User: The target is a 4-vinyl reductase 4VR domain-containing protein from unclassified Deltaproteobacteria.

Target sequence: MKPRTELDVSSEDHQKAFTETSFLLEILTKTIGNVVGRSAPSLGVNAGRQMAKRMPIYLKDPELPEVLAAIANQMKAGFEIEYVCDETGAELSINRCTIREVCQNRGLALGEQTCTMFHYYLAGIAAELHGCATRPGDAAVGEECKFRLTSGRRLR

Starting binder: SKIEELLDKIEDKLENSKDISIETEAEIADILKELLQEVKNHGDDDDDMVKVIIVVFQVLFSLFSF

Here is the predicted structure of the unmutated complex.
Amino acid sequence: MKPRTELDVSSEDHQKAFTETSFLLEILTKTIGNVVGRSAPSLGVNAGRQMAKRMPIYLKDPELPEVLAAIANQMKAGFEIEYVCDETGAELSINRCTIREVCQNRGLALGEQTCTMFHYYLAGIAAELHGCATRPGDAAVGEECKFRLTSGRRLR
Amino acid sequence: SKIEELLDKIEDKLENSKDISIETEAEIADILKELLQEVKNHGDDDDDMVKVIIVVFQVLFSLFSF
Repeated sequence: MKPRTELDVSSEDHQKAFTETSFLLEILTKTIGNVVGRSAPSLGVNAGRQMAKRMPIYLKDPELPEVLAAIANQMKAGFEIEYVCDETGAELSINRCTIREVCQNRGLALGEQTCTMFHYYLAGIAAELHGCATRPGDAAVGEECKFRLTSGRRLR
Repeated sequence: SKIEELLDKIEDKLENSKDISIETEAEIADILKELLQEVKNHGDDDDDMVKVIIVVFQVLFSLFSF
């Protein structure tokens, strides 16, 4: 009787399961956008704010550079995030990105719904940790890994 | 709601292992297929959609980060 272990699973079988799940997540993100339409940005931000409350990040009255440093550290396993802060927000560059790697490995276009939703999600995380409204700027076509976060009024 | 039930199933599978097995990934994929249909047909509750977005990125981080 063959034991129930992962020993019989090839690297190719693992890659196939990974591909199917990644594709379903991309389709799901597109479907959310289709269903909620113009609400998609605000829902993405809301999701990020809720996720930030679950992260083990505890900052006391932080400035934006401290917020972005904490985010970059929390997400460093999957993302290499660089940022330059100024008086109105920050320019972000994601130099290594798990989402981009998935898109490239599956032949999906960069700038699809998943990447856009991720930018709003990151803005929501930043807003919650910083305590100020935050929104992403539109990324140029082909530059979905570079975008601006703009800080707004203080949230209550 | 049906969406919340499906999301709870996904989160349970993510929390039960530090290493996601191939069987667990396949089970998550099956749940995602059902979730996709529910979102398409019954995705009119903004609170449910926020939860779906959170779980999408939780699955992405679990599968690709480690």

Reply: Every complex here is a model, so structures and binding outcomes are predicted, not measured.

User: The first candidate mutates the binder with I22K/V39L. I22 rests on target H14, and V39 on target L28. What happens?

Reply: Predicted affinity decreases sharply. K22 only grazes target D13, and L39 meets I27. The binder shifts and loses its K33 salt bridge to target E20, a plausible cost.

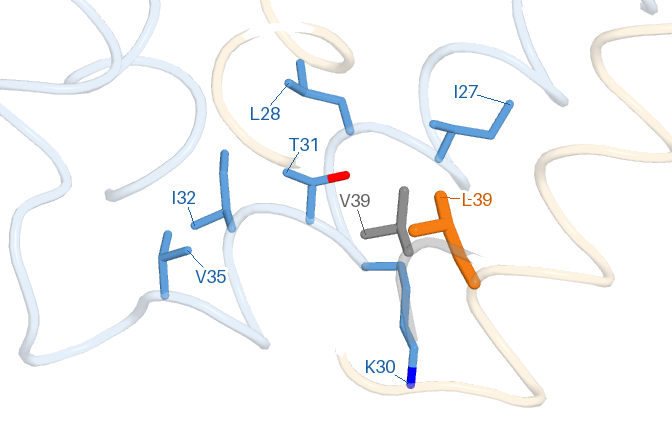
V39L near target I27 and L28, with the old side chain gray, the new orange and target residues blue. Only one of the repeated predictions is pictured each time, with dashes for its possible hydrogen bonds; some don't hold up in repeat predictions, and the text doesn't count them.

User: What about L32K/V39I/V50M/L63K? The original residues touch target L24/L25, L28, L43/N46/A47 and T21, respectively.

Reply: The calculation disfavors it. The binder shifts, with K32 and K63 pairing with target E26 and E20, and I39 reaching K30 and N34. M50 keeps the same neighbors. The salt bridges apparently cannot replace lost hydrophobic packing.

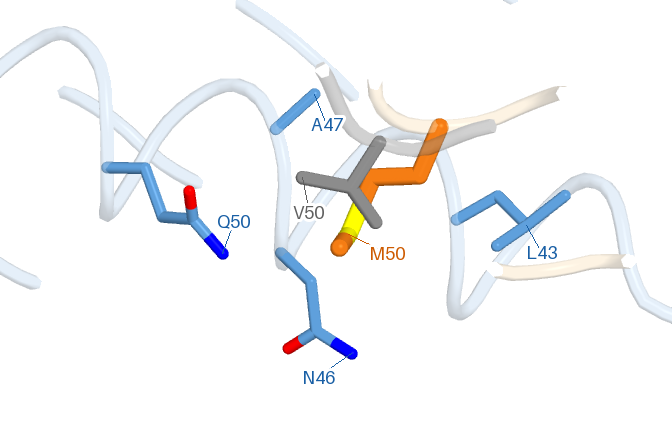
V50M beside target L43, N46 and A47.

User: And V39L/V50Y, replacing valines against target L28 and L43/N46/A47?

Reply: It is strongly disfavored by the calculation. L39 brushes target T31, Y50 meets L43 and Q50, and binder D46, M49 and V52 lose contacts. The added bulk may prevent close seating.

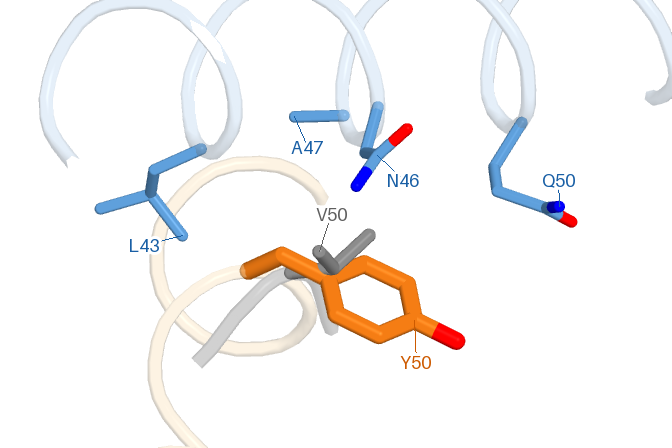
V50Y beside target L43 and Q50.

User: How does L60M/F61Y fare? L60 touches target L25, and F61 touches M75 and F79.

Reply: Predicted affinity increases, making this the baseline. M60 keeps target L25 and adds I99. Y61 retains the ring's contacts, adds target A77 and G78, and hydrogen-bonds to the Q74 backbone. Methionine's flexible reach and tyrosine's hydroxyl could both contribute.

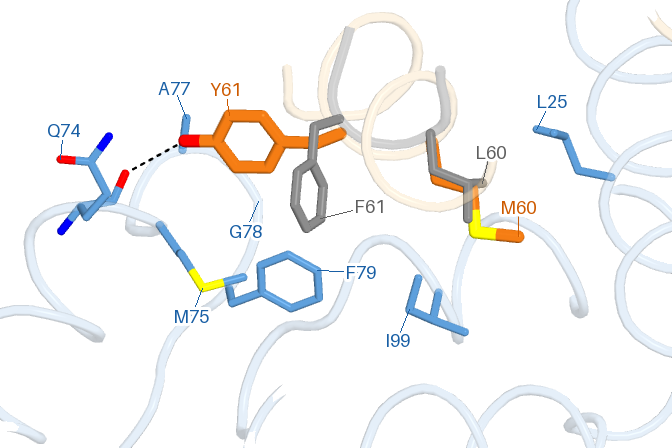
L60M/F61Y among target L25, Q74, M75 and I99.

User: Next is L36I/V50T/I54R/L63I. The old residues contact target I27/L28/T31, L43/N46/A47, A47/Q50 and, faintly, T21.

Reply: The calculation favors it, and these mutations join L60M/F61Y in the baseline. I36 trades target T31 for L24, T50 trades L43 for Q50, and I63 stays marginal. Binder R54 reaches target M51 and hydrogen-bonds to Q50. It also approaches the like-charged target R54, which gains a salt bridge with binder E15. Polar side chains may suit this partly polar patch, though no mutation is isolated.

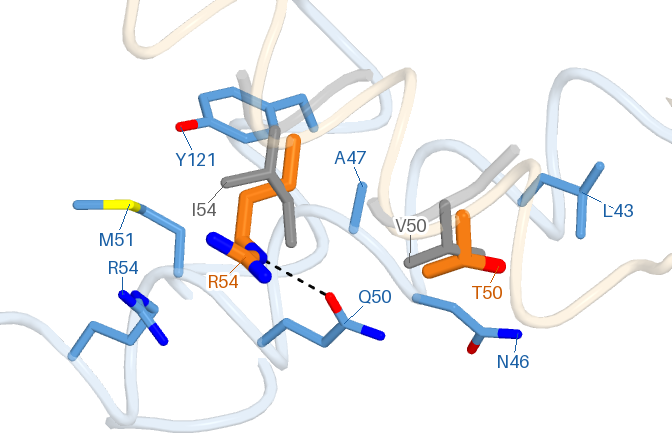
V50T/I54R near target N46, Q50 and R54.

User: What of L35Y/F57W? L35 lies against target L28, and F57 among I99, M117, F118 and Y121.

Reply: Predicted affinity falls steeply, and the binder cannot be placed reliably. Larger rings may overfill these hydrophobic sites, but there are no contacts to check.

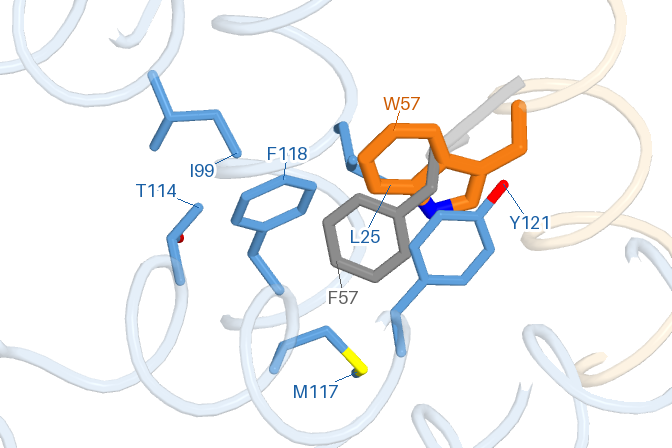
F57W with target I99, M117, F118 and Y121.

User: Consider I22T/G43L/T50L/R54Y. I22 touches target D13/H14, loop residue G43 skims V35, and binder T50 and R54 both contact A47 and Q50.

Reply: The calculation heavily disfavors it and finds no dependable binding arrangement. Losing glycine's flexibility or arginine's hydrogen bond might matter, but the cause is unresolved.

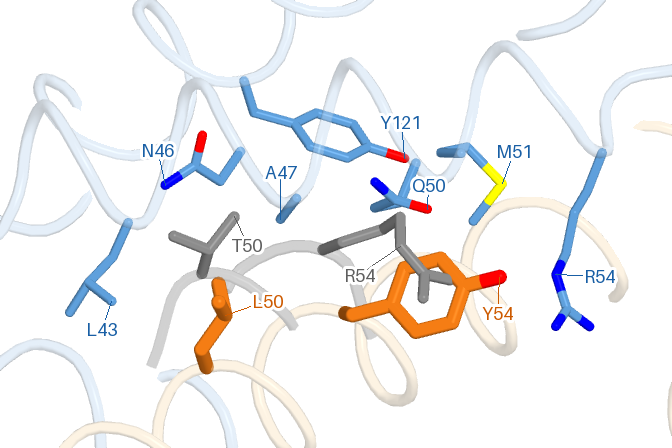
T50L/R54Y near target A47, Q50 and M51.

User: And E15R/K40L? E15 pairs with target R54, while K40 leans on target T31.

Reply: Predicted affinity decreases. L40 still touches target T31, but R15 puts a positive charge beside target R54. Turning attraction into repulsion is the likely cost.

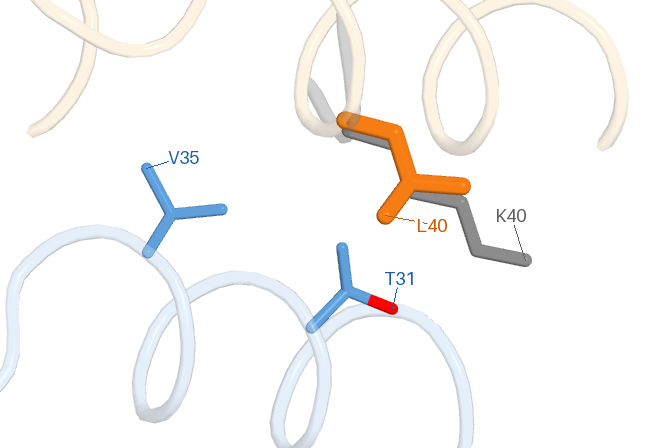
K40L beside target T31 and V35.

User: What does L32Q/V39M do? L32 covers target L24 and L25, and V39 now touches T31.

Reply: It brings a large decrease in predicted affinity. The binder shifts, placing Q32 on target F23/I27 and M39 on K30/T31, while binder E25 nears the like-charged target E20. Polar glutamine probably anchors poorly on the leucine patch.

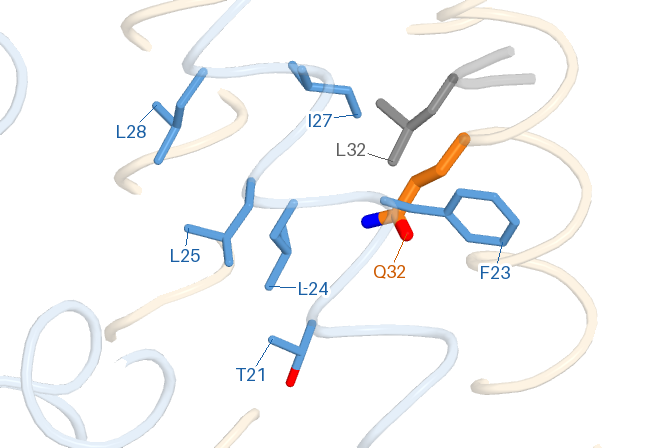
L32Q among target F23, L24, L25 and I27.

User: How about E25Q/V39I/K40R/Y61F? E25 hydrogen-bonds to target T21 and the F18 backbone, V39 and K40 touch T31, and Y61 bonds to the Q74 backbone.

Reply: This candidate is disfavored by the calculation. I39 and R40 keep target T31, but Q25 and F61 lack those hydrogen bonds, which may explain the decline.

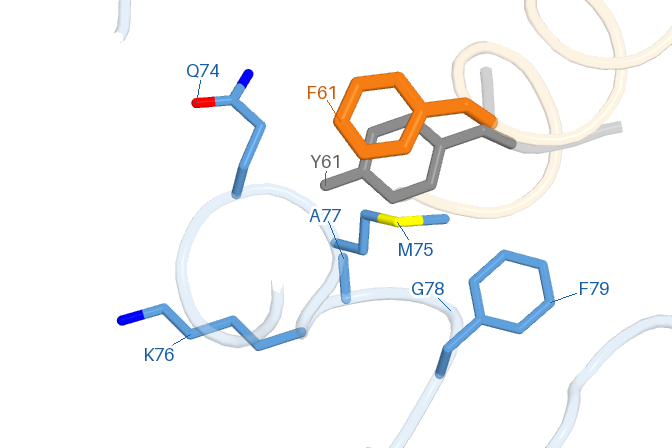
Y61F beside target Q74 and M75.

User: Next is E15D/I22M/T50L/F64Y. The old residues meet target R54, D13/H14, N46/A47/Q50 and a patch including F18, L25 and V102.

Reply: Predicted affinity drops greatly. D15 has no stable partner, M22 loses target H14, and L50 keeps its neighbors. Y64 hydrogen-bonds to target S22 but leaves T21 and L25. Aspartate seems too short for the salt bridge, and lost packing may add to the cost.

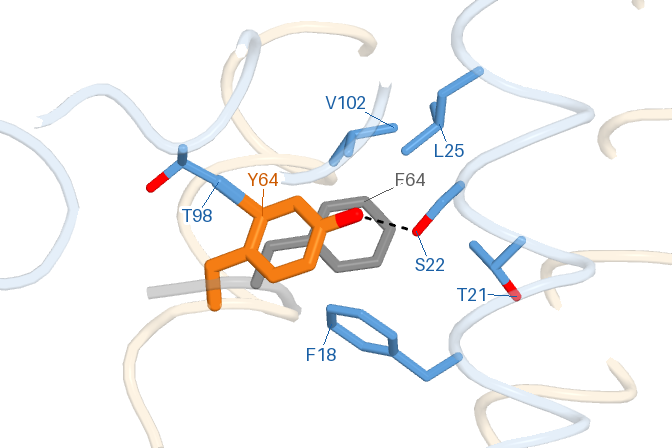
F64Y among target F18, S22 and V102.

User: And I36L/S65N? I36 sits on target L24, I27 and L28, while S65 touches A77 and hydrogen-bonds to T98.

Reply: The calculation strongly disfavors it. L36 swaps target L24 for T31, N65 loses the T98 bond, and binder E15 loses its salt bridge. These changes may contribute, but hardly explain so large a drop.

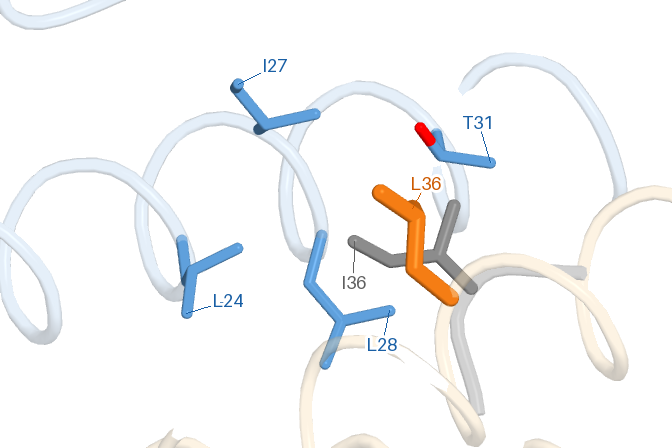
I36L among target L24, I27, L28 and T31.

User: What about E11Y/E25D? E11 forms a salt bridge with target R54, and E25 bonds to target F18 and T21.

Reply: Predicted affinity goes down. Y11 hydrogen-bonds to target R54, which loses its salt bridges to binder E11 and E15. D25 keeps only target A17, suggesting that glutamate's length matters.

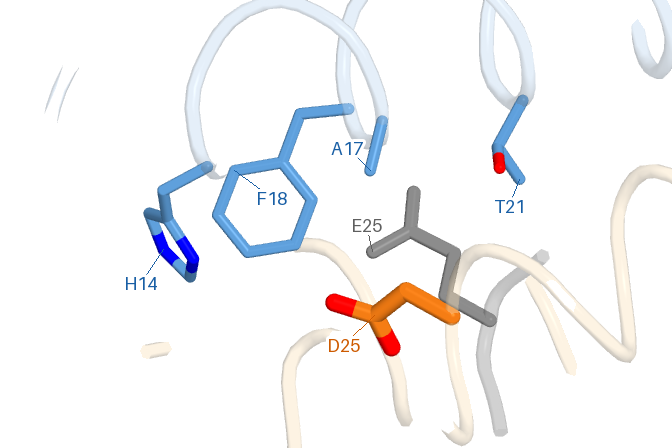
E25D near target A17, F18 and T21.

User: How does A29Q/S65N compare? A29 lightly contacts target E20, T21 and L24, and S65 bonds to T98.

Reply: The calculation disfavors it. Q29 hydrogen-bonds to target T21 and the A17 backbone, but the bond to T98 disappears, as does binder K33's salt bridge to target E20. The losses seem to outweigh the gains.

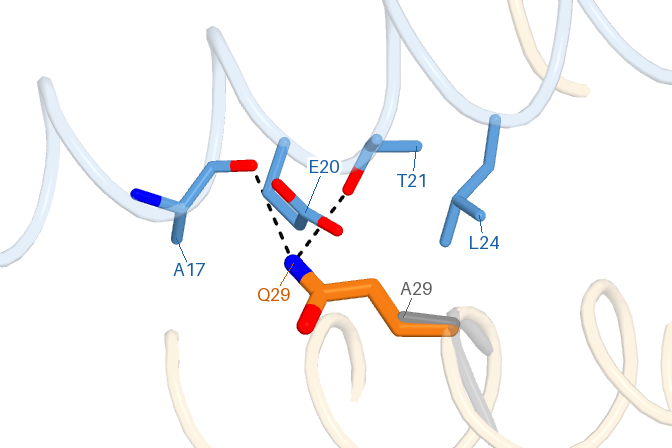
A29Q beside target A17, E20 and T21.

User: And L35R/G43A, where L35 rests on target L28 and G43 just reaches V35?

Reply: Predicted affinity decreases sharply, with no trustworthy placement of the binder. A charge in a hydrophobic site or a stiffer loop could be responsible.

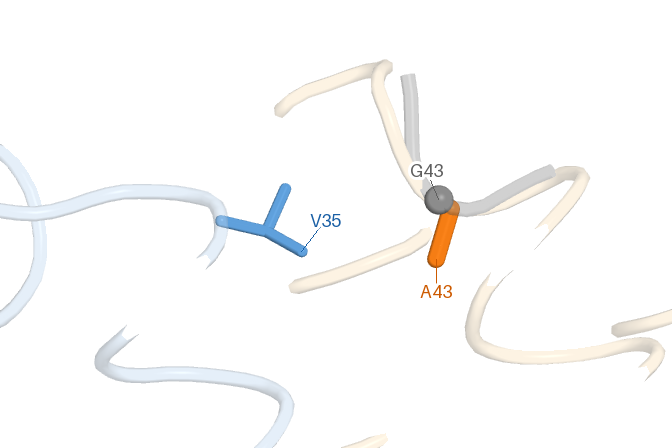
G43A beside target V35.

User: Consider R54I/V56I/F64E/S65N. Binder R54 bonds to target Q50, V56 touches L28, F64 covers the F18 patch, and S65 bonds to T98.

Reply: It is disfavored by the calculation. I56 adds target L25, but I54 keeps only A47, and N65 loses the hydrogen bond. E64 leaves the F18 patch and approaches target E101, probably exchanging aromatic packing for repulsion.

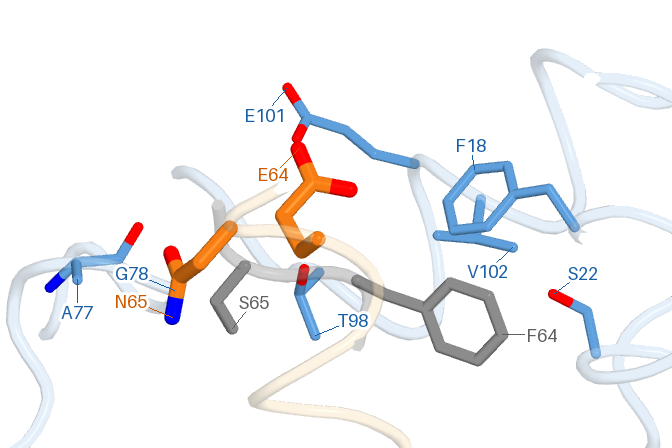
F64E/S65N near target F18, T98 and E101.

User: What happens with D46E/R54P? D46 touches target L43, and binder R54 spans target A47, Q50, M51 and R54.

Reply: Predicted affinity falls far below the baseline. E46 skims target S39 and L43, and P54 retains only A47. Proline lacks a backbone hydrogen-bond donor and likely distorts the binder's third helix.

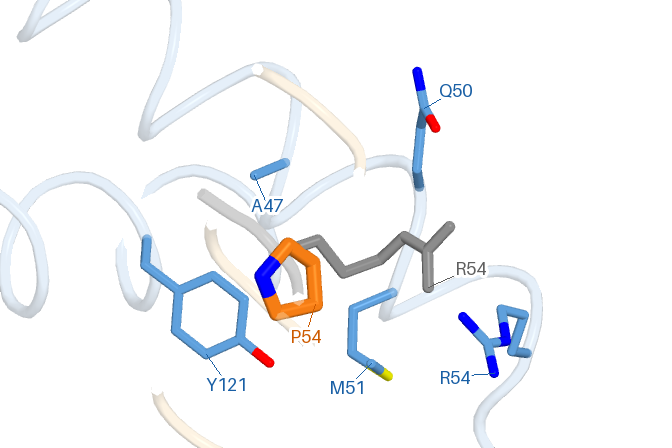
R54P near target A47, Q50 and M51.

User: Which design comes out best, and what does this target want?

Reply: The best carries L36I/V50T/I54R/L60M/F61Y/L63I, with predicted affinity far above the starting binder's.

Final binder: SKIEELLDKIEDKLENSKDISIETEAEIADILKELIQEVKNHGDDDDDMTKVIRVVFQVMYSIFSF

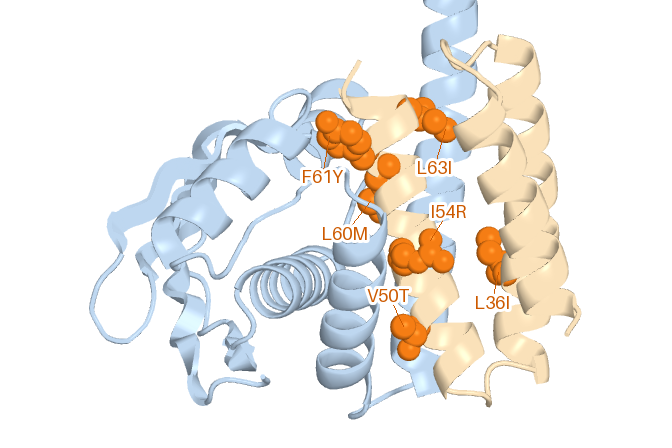
The final complex, with the target pale blue, the binder pale orange and side chains that differ from the start as orange spheres.

The predictions favor a hydrophobic face built from the binder's second and third helices. Aliphatic L32, L35 and I36 cover target L24, L25, I27 and L28. Binder I53 and aromatic F57 sit around target M117, flexible M60 spans target L25 and I99, and aromatic F64 covers target F18.

Around that face, they favor well-placed polar groups: glutamates at binder 11 and 15 for target R54, glutamate at 25 for target F18 and T21, lysine at 33 for target E20, threonine at 50 and arginine at 54 for target Q50, tyrosine at 61 for the target Q74 backbone, and serine at 65 for target T98.

They disfavor candidates with charges at binder 32, 35 or 64, larger side chains at 39, 50 or 57, shortened glutamates, asparagine at 65, replacements for G43, or proline at 54. Because every candidate combines mutations, these preferences for individual positions remain inferences.